# Mutations in a nanobody designed against the mpst-4 rhodanese domain

The target was the rhodanese domain of the putative thiosulfate sulfurtransferase mpst-4 from Caenorhabditis elegans.

Target sequence: NFGNIRILDASWTFKPKADVAEYKAKYYNKFGVGMNELKNPEYLAEHINGAAHFNFDIAYYPSEDERFTLYTPEEFSSYVKRLGVFNGDHLVIYGRGKDGGMAAASRAYWTFRYYGYTTVSVLNGGIEAFKLAQGVVQS

Starting nanobody, numbered sequentially like the target: DVQLVESGGGLVQPGGSLRLSCAASESISRYLVNAWYRQGPGEQRELVAVIFNNGRTDYADSVKGRFTISRDNAKNMVYLLMSNLRPEDTAVYYCNRDGGGPWGQGTQVTVSS

Computed backbone of the complex, before any changes:
């Protein structure tokens, strides 16, 4: 069996921390709602063909002391399954913009490693380098 | 809205040690990830080490066992202790957090006999 390759776009647009109480009421552990309402315009405009969006505004939740608080492993698994991530997949994470979005991509990379996903890598140079190498993108 | 200043670089002989520092303008415990990166001559920036807000750490294979990331929440400092340095560790070292923001100027580490 060949392992499936799962491409994740780690694009995140900097913004002020969400109101903790409001986020908890509307989005906490409600990943479907978050995916419908917390869309990223850069991802929607262009992403690598087949890439799902690993959205920092959904994958984590704000708490009083932390902007990006980790979910339990079970909750995190529930989120990433909605992105098509399953055990045994080879995860390839990329970013965009200056330096190929290395900071955003690496945060996602370290997060997956935190949860025990060891077959994960970062695409050097992000979507920009992928396109220069004749990669297919979509909107 | 967070400013990061790297320091502690310098010229060191192979086998030597250096401690890099990353000063932050607000609490480092506020962010899930505080991490070190490096960029060698003609190379792309690469991951080096990470410390999570709960204290867990992880490292690139190339530095595992030689480098140690740590933090001091009271001083809003993140550190990288580099031991047994090799010429291939020569790079500009950067810190960053939480999926990014502008990179700082970095701190140059040069390992040369």
């Amino acid at each position: 069996n060949f392992g499936n390759i799962r491409i994740l776009d780690a694009s995140w647009t900097f913004k002020p921390k969400a109101d903790v109480a409001e986020y908890k009421a509307k989005y906490y552990n409600k990943f479907g709602v978050g995916m419908n309402e917390l869309k990223n315009p850069e991802y929607l405009a262009e992403h690598i063909n087949g890439a799902a969006h690993f959205n920092f505004d959904i994958a984590y939740y704000p708490s009083e002391d932390e902007r990006f608080t980790l979910y339990t492993p079970e909750e995190f698994s529930s989120y990433v399954k909605r992105l098509g991530v399953f055990n045994g997949d080879h995860l390839v994470i990329y970013g965009r913009g200056k330096d190929g979005g290395m900071a955003a991509a690496s945060r996602a990379y370290w997060t997956f490693r935190y949860y025990g996903y060891t077959t994960v890598s970062v695409l050097n140079g992000g979507i920009e380098a992928f396109k220069l190498a004749q990669g297919v993108v979509q909107s | 809205d967070v400013q990061l200043v790297e320091s502690g670089g310098g010229l060191v002989q192979p086998g030597g040690s250096l401690r890099l520092s990353c000063a932050a303008s607000e609490s480092i415990s506020r962010y899930l990830v505080n991490a070190w990166y490096r960029q060698g001559p003609g190379e792309q920036r690469e991951l080096v080490a990470v410390i999570f807000n709960n204290g867990r750490t992880d490292y690139a294979d190339s530095v595992k066992g030689r480098f140690t990331i740590s933090r001091d929440n009271a001083k809003n400092m993140v550190y990288l202790l580099m031991s047994n340095l090799r010429p291939e560790d020569t790079a500009v070292y950067y810190c960053n957090r939480d999926g990014g923001g502008p990179w700082g100027q970095g701190t140059q580490v040069t390992v040369s006999s």

All structures and outcomes described here are model predictions, untested by experiment.

## Contacts with Arg107, Trp110 and Tyr114

Trial 1 swapped in phenylalanine in place of the binder's Arg56 and threonine in place of its Asp98, giving a weaker predicted binder than the starting design. Arg56 had rested against target Tyr114, and Asp98 had formed a salt bridge with target Arg107, which neutral threonine cannot make. The variant could not be placed reliably, and neither mutation was isolated.

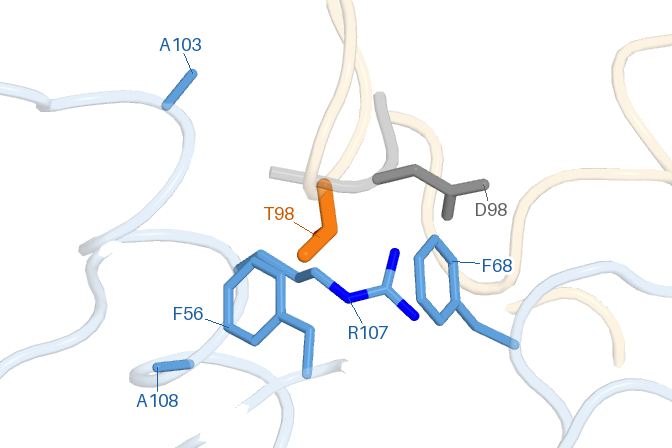
Threonine (orange) in place of Asp98 (gray), overlaid on the earlier pose near target Phe68, Ala103 and Arg107 (blue). These views use one predicted model apiece and draw its polar contacts as dashes; only those that persist from model to model count as bonds in the text.

With phenylalanines in place of the binder's Val33 and Asn54 and tryptophan in place of Arg56, trial 2 was predicted to bind more poorly. Val33 had contacted target Trp110, while Asn54 had hydrogen-bonded to target Tyr114. The new contacts were uncertain, but phenylalanine cannot make that bond, and the added rings may have crowded the surface.

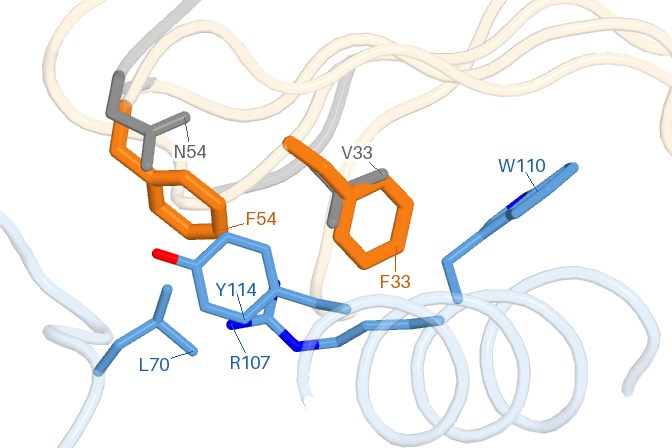
Phenylalanines in place of Asn54 and Val33, overlaid on the earlier pose near target Trp110 and Tyr114.

In trial 3, with histidine in place of the binder's Phe52 and lysine in place of Asn96, affinity was seemingly lower in the model. Phe52 had lain against target Trp110 and Tyr114; Asn96 had no persistent contact. No dependable complex emerged. A more polar ring may have suited this aromatic patch less well, although the lysine could also have contributed.

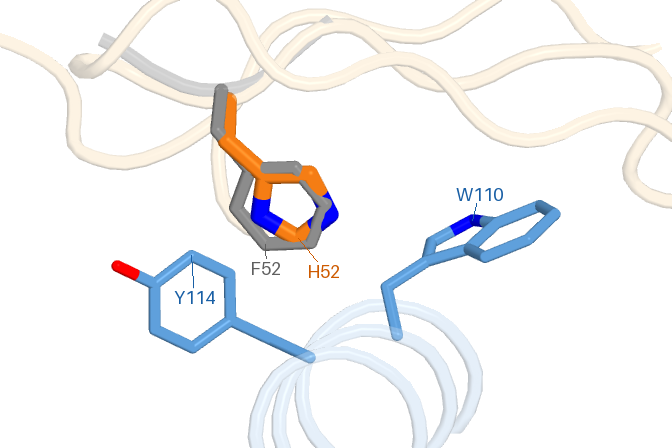
Histidine in place of Phe52, overlaid on the earlier pose beside target Trp110 and Tyr114.

The trial 4 variant, with threonine in place of the binder's Val33 and leucines in place of Tyr59 and Gly99, behaved as a compromised binder in prediction. Val33 had met target Trp110, Gly99 had only grazed target Ala103, and Tyr59 had no lasting partner. Threonine brought a hydroxyl to a nonpolar contact, but with the binding mode unresolved, no single mutation could be blamed.

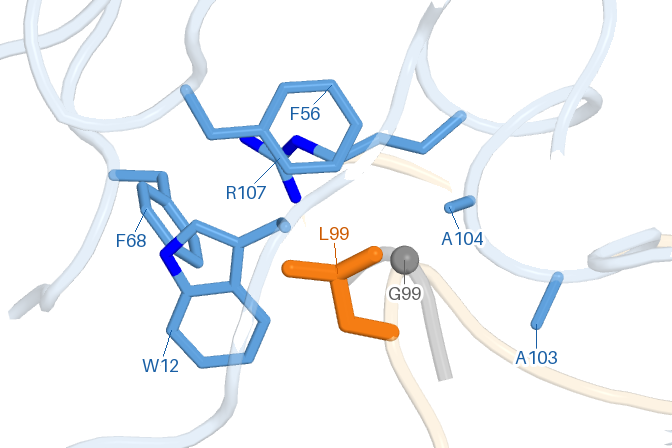
Leucine in place of Gly99, with target Trp12, Phe56, Phe68 and Arg107.

## CDR3 and the polar contacts

With asparagine in place of the binder's Asp98 in trial 5, predicted binding went down. Asparagine keeps nearly the same shape without the charge, suggesting that the starting design drew on the salt bridge to target Arg107. The variant's own contacts could not be established.

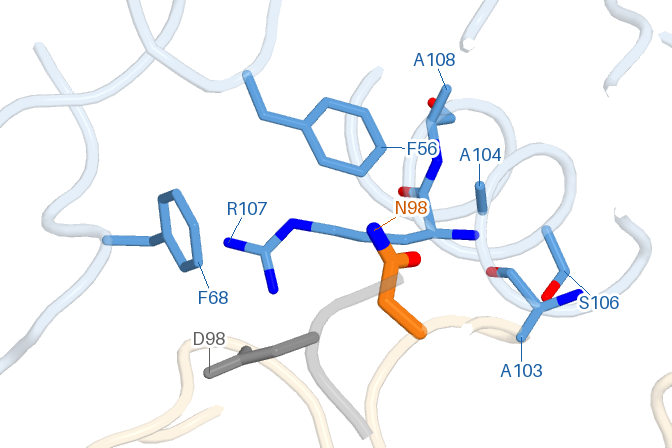
Asparagine in place of Asp98, overlaid on the earlier pose near target Ala103, Ser106 and Arg107.

The trial 6 variant, with glutamate in place of the binder's Asp58 and arginine in place of Asp98, bound less tightly in the model. The aspartates had paired with target Arg113 and Arg107, respectively. Glutamate retained the charge on a longer arm, whereas arginine reversed it. Repulsion from Arg107 was plausible, though no trustworthy structure confirmed it.

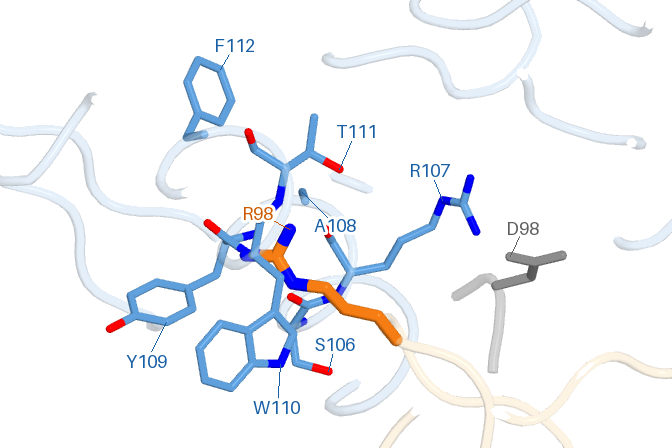
Arginine in place of Asp98, overlaid on the earlier pose near target Arg107 and Trp110.

Trial 7 introduced glutamate in place of the binder's Leu32, tyrosine in place of Asn53 and phenylalanine in place of Gly99, and the binder ended up weaker in prediction. Leu32 had contacted target Leu70, while Asn53 and Gly99 had brushed target Glu66 and Ala103. The variant's placement was uncertain; a charge beside Leu70 or the added bulk could have been responsible.

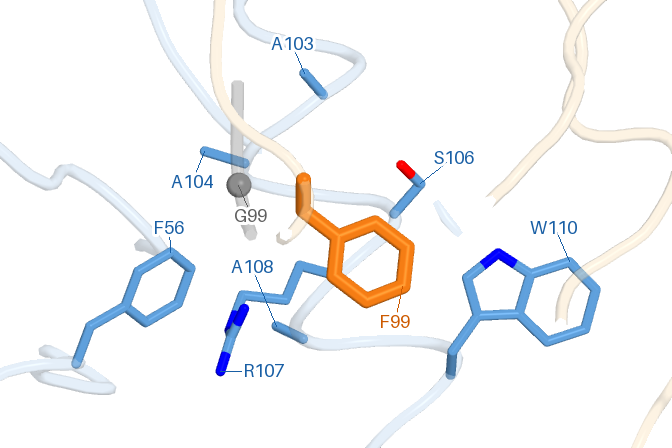
Phenylalanine in place of Gly99, overlaid on the earlier pose near target Phe56, Ala103 and Arg107.

## Along the helix bearing Ala103, Arg107 and Trp110

With alanine in place of the binder's Val50 in trial 8, binding was expected to be better, and this variant became the working design. Alanine still contacted target Trp110, and binder Arg56 gained a hydrogen bond to the backbone of target Tyr114. The smaller side chain may have let CDR2 settle closer around the bulky tryptophan.

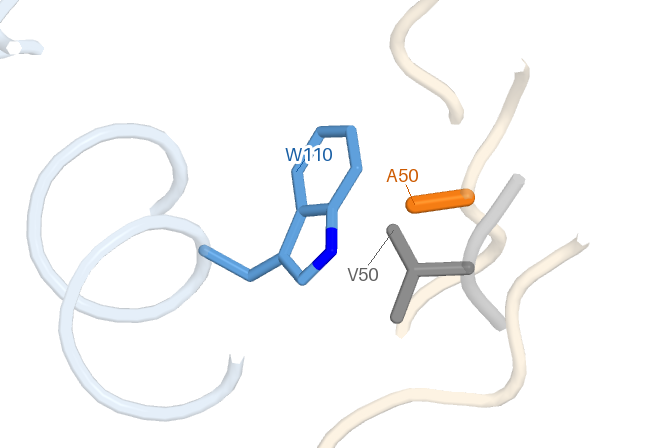
Alanine in place of Val50, beside target Trp110.

In trial 9, glutamine in place of the binder's Asp98 left the computed affinity far below that of the working design. No reliable complex was obtained. As with asparagine, the charge that had paired with target Arg107 was removed, and apparently nothing in this design compensated.

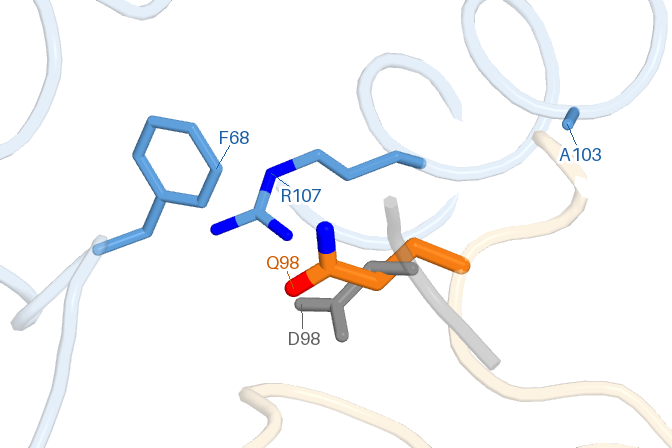
Glutamine in place of Asp98, overlaid on the earlier pose near target Phe68, Ala103 and Arg107.

The trial 10 variant, with lysine in place of the binder's Arg56 and leucine in place of Gly99, behaved as a greatly improved binder in the model. Both mutations entered the working design. Lysine preserved the contact and backbone hydrogen bond with target Tyr114. Where glycine had scarcely reached target Arg107, leucine nestled against Trp12, Phe68 and Arg107, and binder Tyr37 and Trp103 gained contact with target Met102.

Filling this largely hydrophobic site probably helped, although the mutations were not separated. The same leucine had been present in trial 4, so any benefit seemed to depend on the accompanying residues.

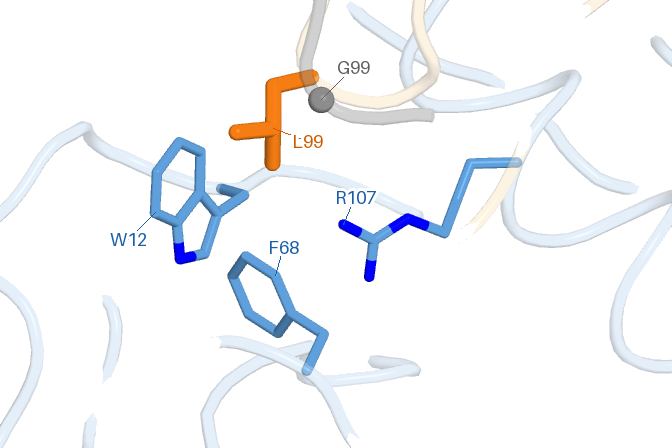
Leucine in place of Gly99, among target Trp12, Phe68 and Arg107.

With isoleucine in place of the binder's Asp98 in trial 11, predicted binding fell sharply. The variant had no well-defined position on the target. Its branched hydrocarbon could offer target Arg107 neither a countercharge nor a hydrogen bond.

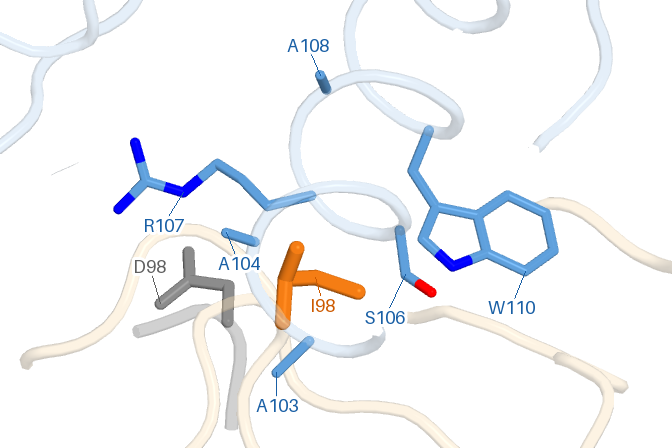
Isoleucine in place of Asp98, overlaid on the earlier pose near target Ala103, Arg107 and Trp110.

The trial 12 variant, with glycine in place of the binder's Asp98, formed a much looser predicted complex than the working design, and its geometry was uncertain. Removing the side chain gave up both the salt bridge and the packing against target Arg107, and may have made CDR3 more flexible.

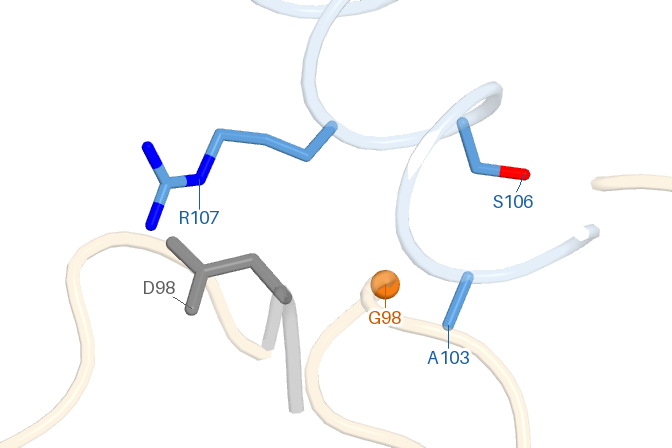
Glycine in place of Asp98, overlaid on the earlier pose near target Ala103, Ser106 and Arg107.

## CDR2 beside Tyr114 and Glu66

Trial 13 swapped in leucine in place of the binder's Phe52, giving a much weaker predicted binder with no dependable binding mode. Leucine is hydrophobic too, so this isolated mutation suggested that target Trp110 and Tyr114 favored the broad, flat phenyl ring in particular.

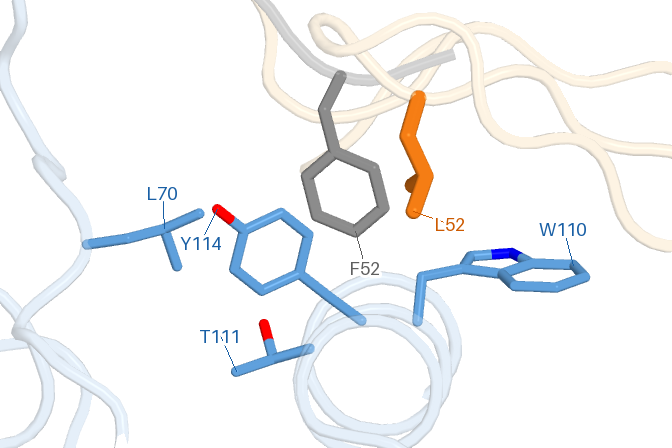
Leucine in place of Phe52, with target Leu70, Trp110 and Tyr114.

With valine in place of the binder's Asn53 in trial 14, binding was predicted to be far poorer. In the working design, Asn53 had come to hydrogen-bond with target Glu66, whereas valine only skimmed that residue. Leaving the carboxylate without this donor probably explained the loss.

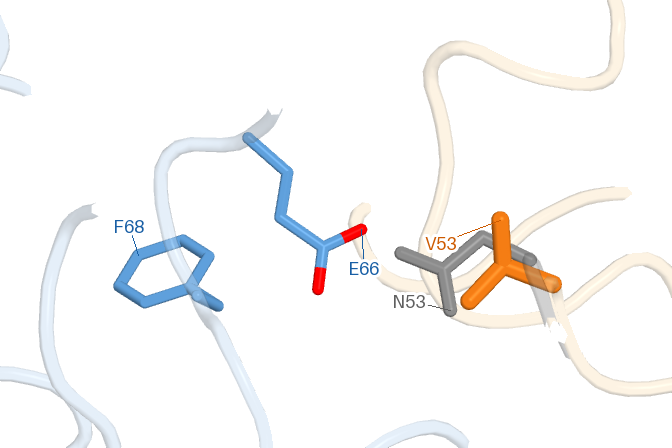
Valine in place of Asn53, near target Glu66 and Phe68.

## CDR1 and the surface around Trp110

In trial 15, with threonine in place of the binder's Ser29, isoleucine in place of Val33 and glutamine in place of Asp98, modelled affinity was higher. All three joined the working design. Position 29 had no regular contact before or after. Isoleucine kept the contact with target Trp110 and also reached target Arg107, which binder Leu32 no longer engaged. Glutamine lay against Arg107 without a salt bridge, and binder Tyr37 gained a hydrogen bond to target Ser106.

The same glutamine had fared badly in trial 9. Packing from Ile33 and Leu99 may since have made the charge dispensable, but no mutation here could be credited individually.

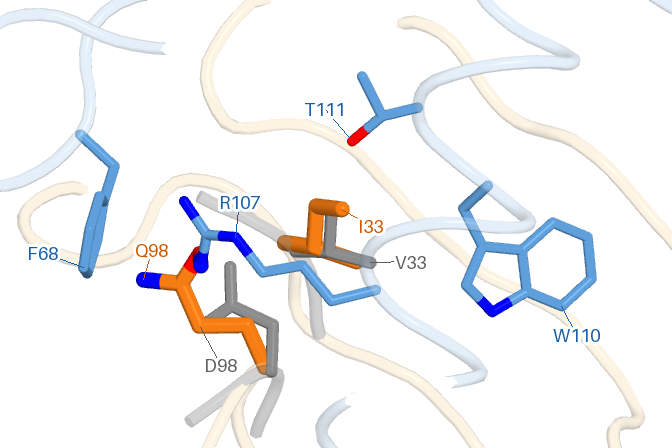
Glutamine in place of Asp98 and isoleucine in place of Val33, with target Phe68, Arg107 and Trp110.

The trial 16 variant, with histidine in place of the binder's Leu32, glutamine in place of Phe52 and phenylalanine in place of Tyr59, behaved as a severely compromised binder in prediction. Leu32 had lain against target Tyr60 and Leu70, and Phe52 against target Trp110 and Tyr114; Tyr59 had been marginal. Making both hydrophobic contacts more polar was a likely cause, though the new arrangement remained unresolved.

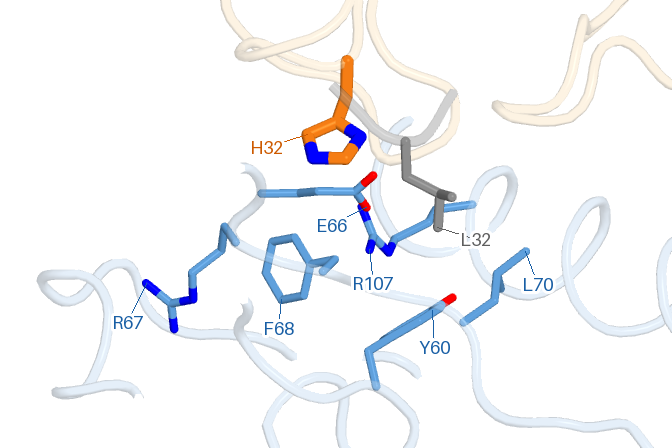
Histidine in place of Leu32, overlaid on the earlier pose near target Tyr60, Phe68 and Leu70.

With glycine in place of the binder's Phe52 and alanine in place of Asp58 in trial 17, computed binding dropped steeply. The variant lacked both the ring that had met target Trp110 and Tyr114 and the carboxylate that had paired with target Arg113. It could not be positioned convincingly, and either loss might have sufficed.

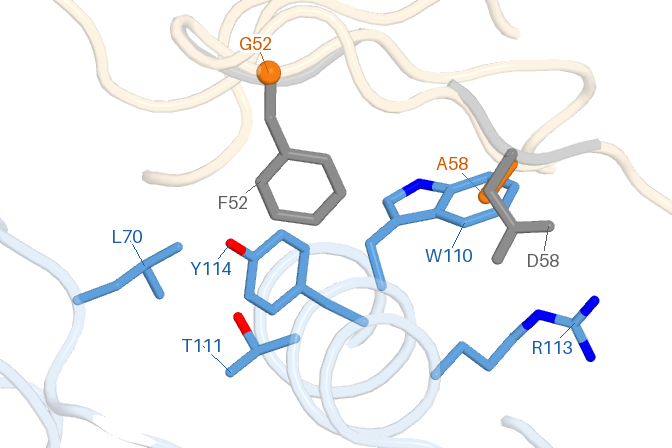
Glycine in place of Phe52 and alanine in place of Asp58, overlaid on the earlier pose near target Trp110, Arg113 and Tyr114.

The trial 18 variant, with tryptophan in place of the binder's Phe52 and proline in place of Asp58, bound far less tightly in the model, without a credible structure. Tryptophan may have been too large beside target Trp110, while proline could not pair with target Arg113 and may have distorted the backbone. Their effects were not separable.

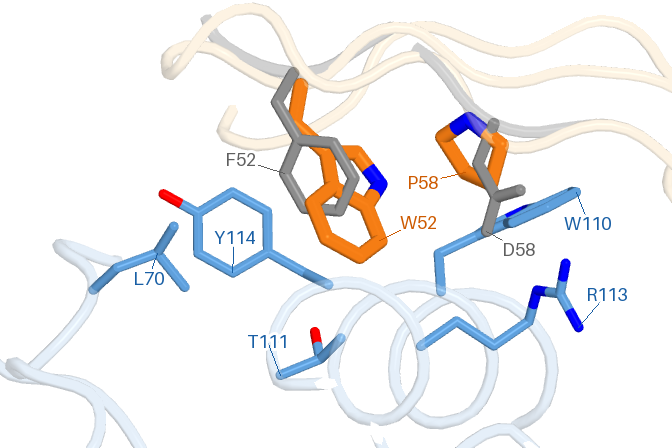
Tryptophan in place of Phe52 and proline in place of Asp58, overlaid on the earlier pose near target Trp110, Arg113 and Tyr114.

## The interface as a whole

The best design came from trial 15 and carried Thr29, Ile33, Ala50, Lys56, Gln98 and Leu99. It was predicted to bind far better than the starting nanobody, with a confidently modelled interface.

Final sequence: DVQLVESGGGLVQPGGSLRLSCAASESITRYLINAWYRQGPGEQRELVAAIFNNGKTDYADSVKGRFTISRDNAKNMVYLLMSNLRPEDTAVYYCNRQLGGPWGQGTQVTVSS

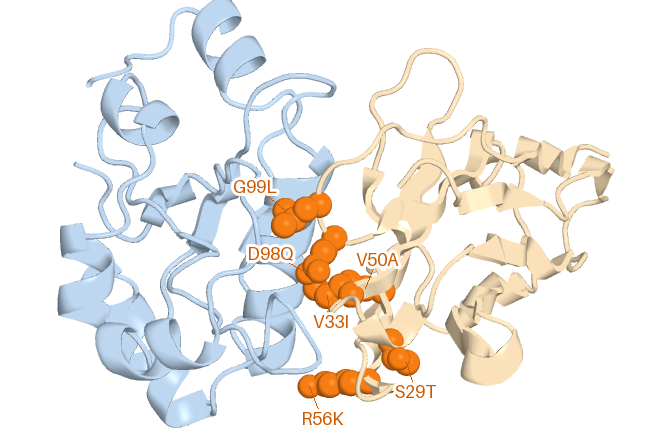
The final complex, with the target pale blue, the binder pale orange and side chains differing from the start as orange spheres.

The predictions favored a close hydrophobic fit around target Trp110, supplied by binder Ile33, Leu47, a small Ala50 and Phe52, whose ring also met target Tyr114. Every variant that replaced Phe52 fared worse. The favored design also set binder Leu32 against target Tyr60 and Leu70, and Leu99 against target Trp12, Phe56, Phe68 and Arg107.

Around this core, the models favored hydrogen-bond partners at binder Asn53 for target Glu66 and at Asn54 and Lys56 for target Tyr114, with acidic Asp58 facing target Arg113. The unchanged framework also contributed: Tyr37 hydrogen-bonded to target Ser106, and Arg45 paired with target Asp99. Opposite target Arg107, position 98 favored aspartate, with glutamine accepted only alongside other changes that included more surrounding packing.

The predictions argued against losing the ring at binder position 52, removing the donor at 53, or placing isoleucine or glycine at 98. Less certainly, because these came in combinations, they disfavored polar residues at 32 and 33, aromatic bulk at 33, 54 and 56, replacement of Asp58, and a positive charge facing target Arg107.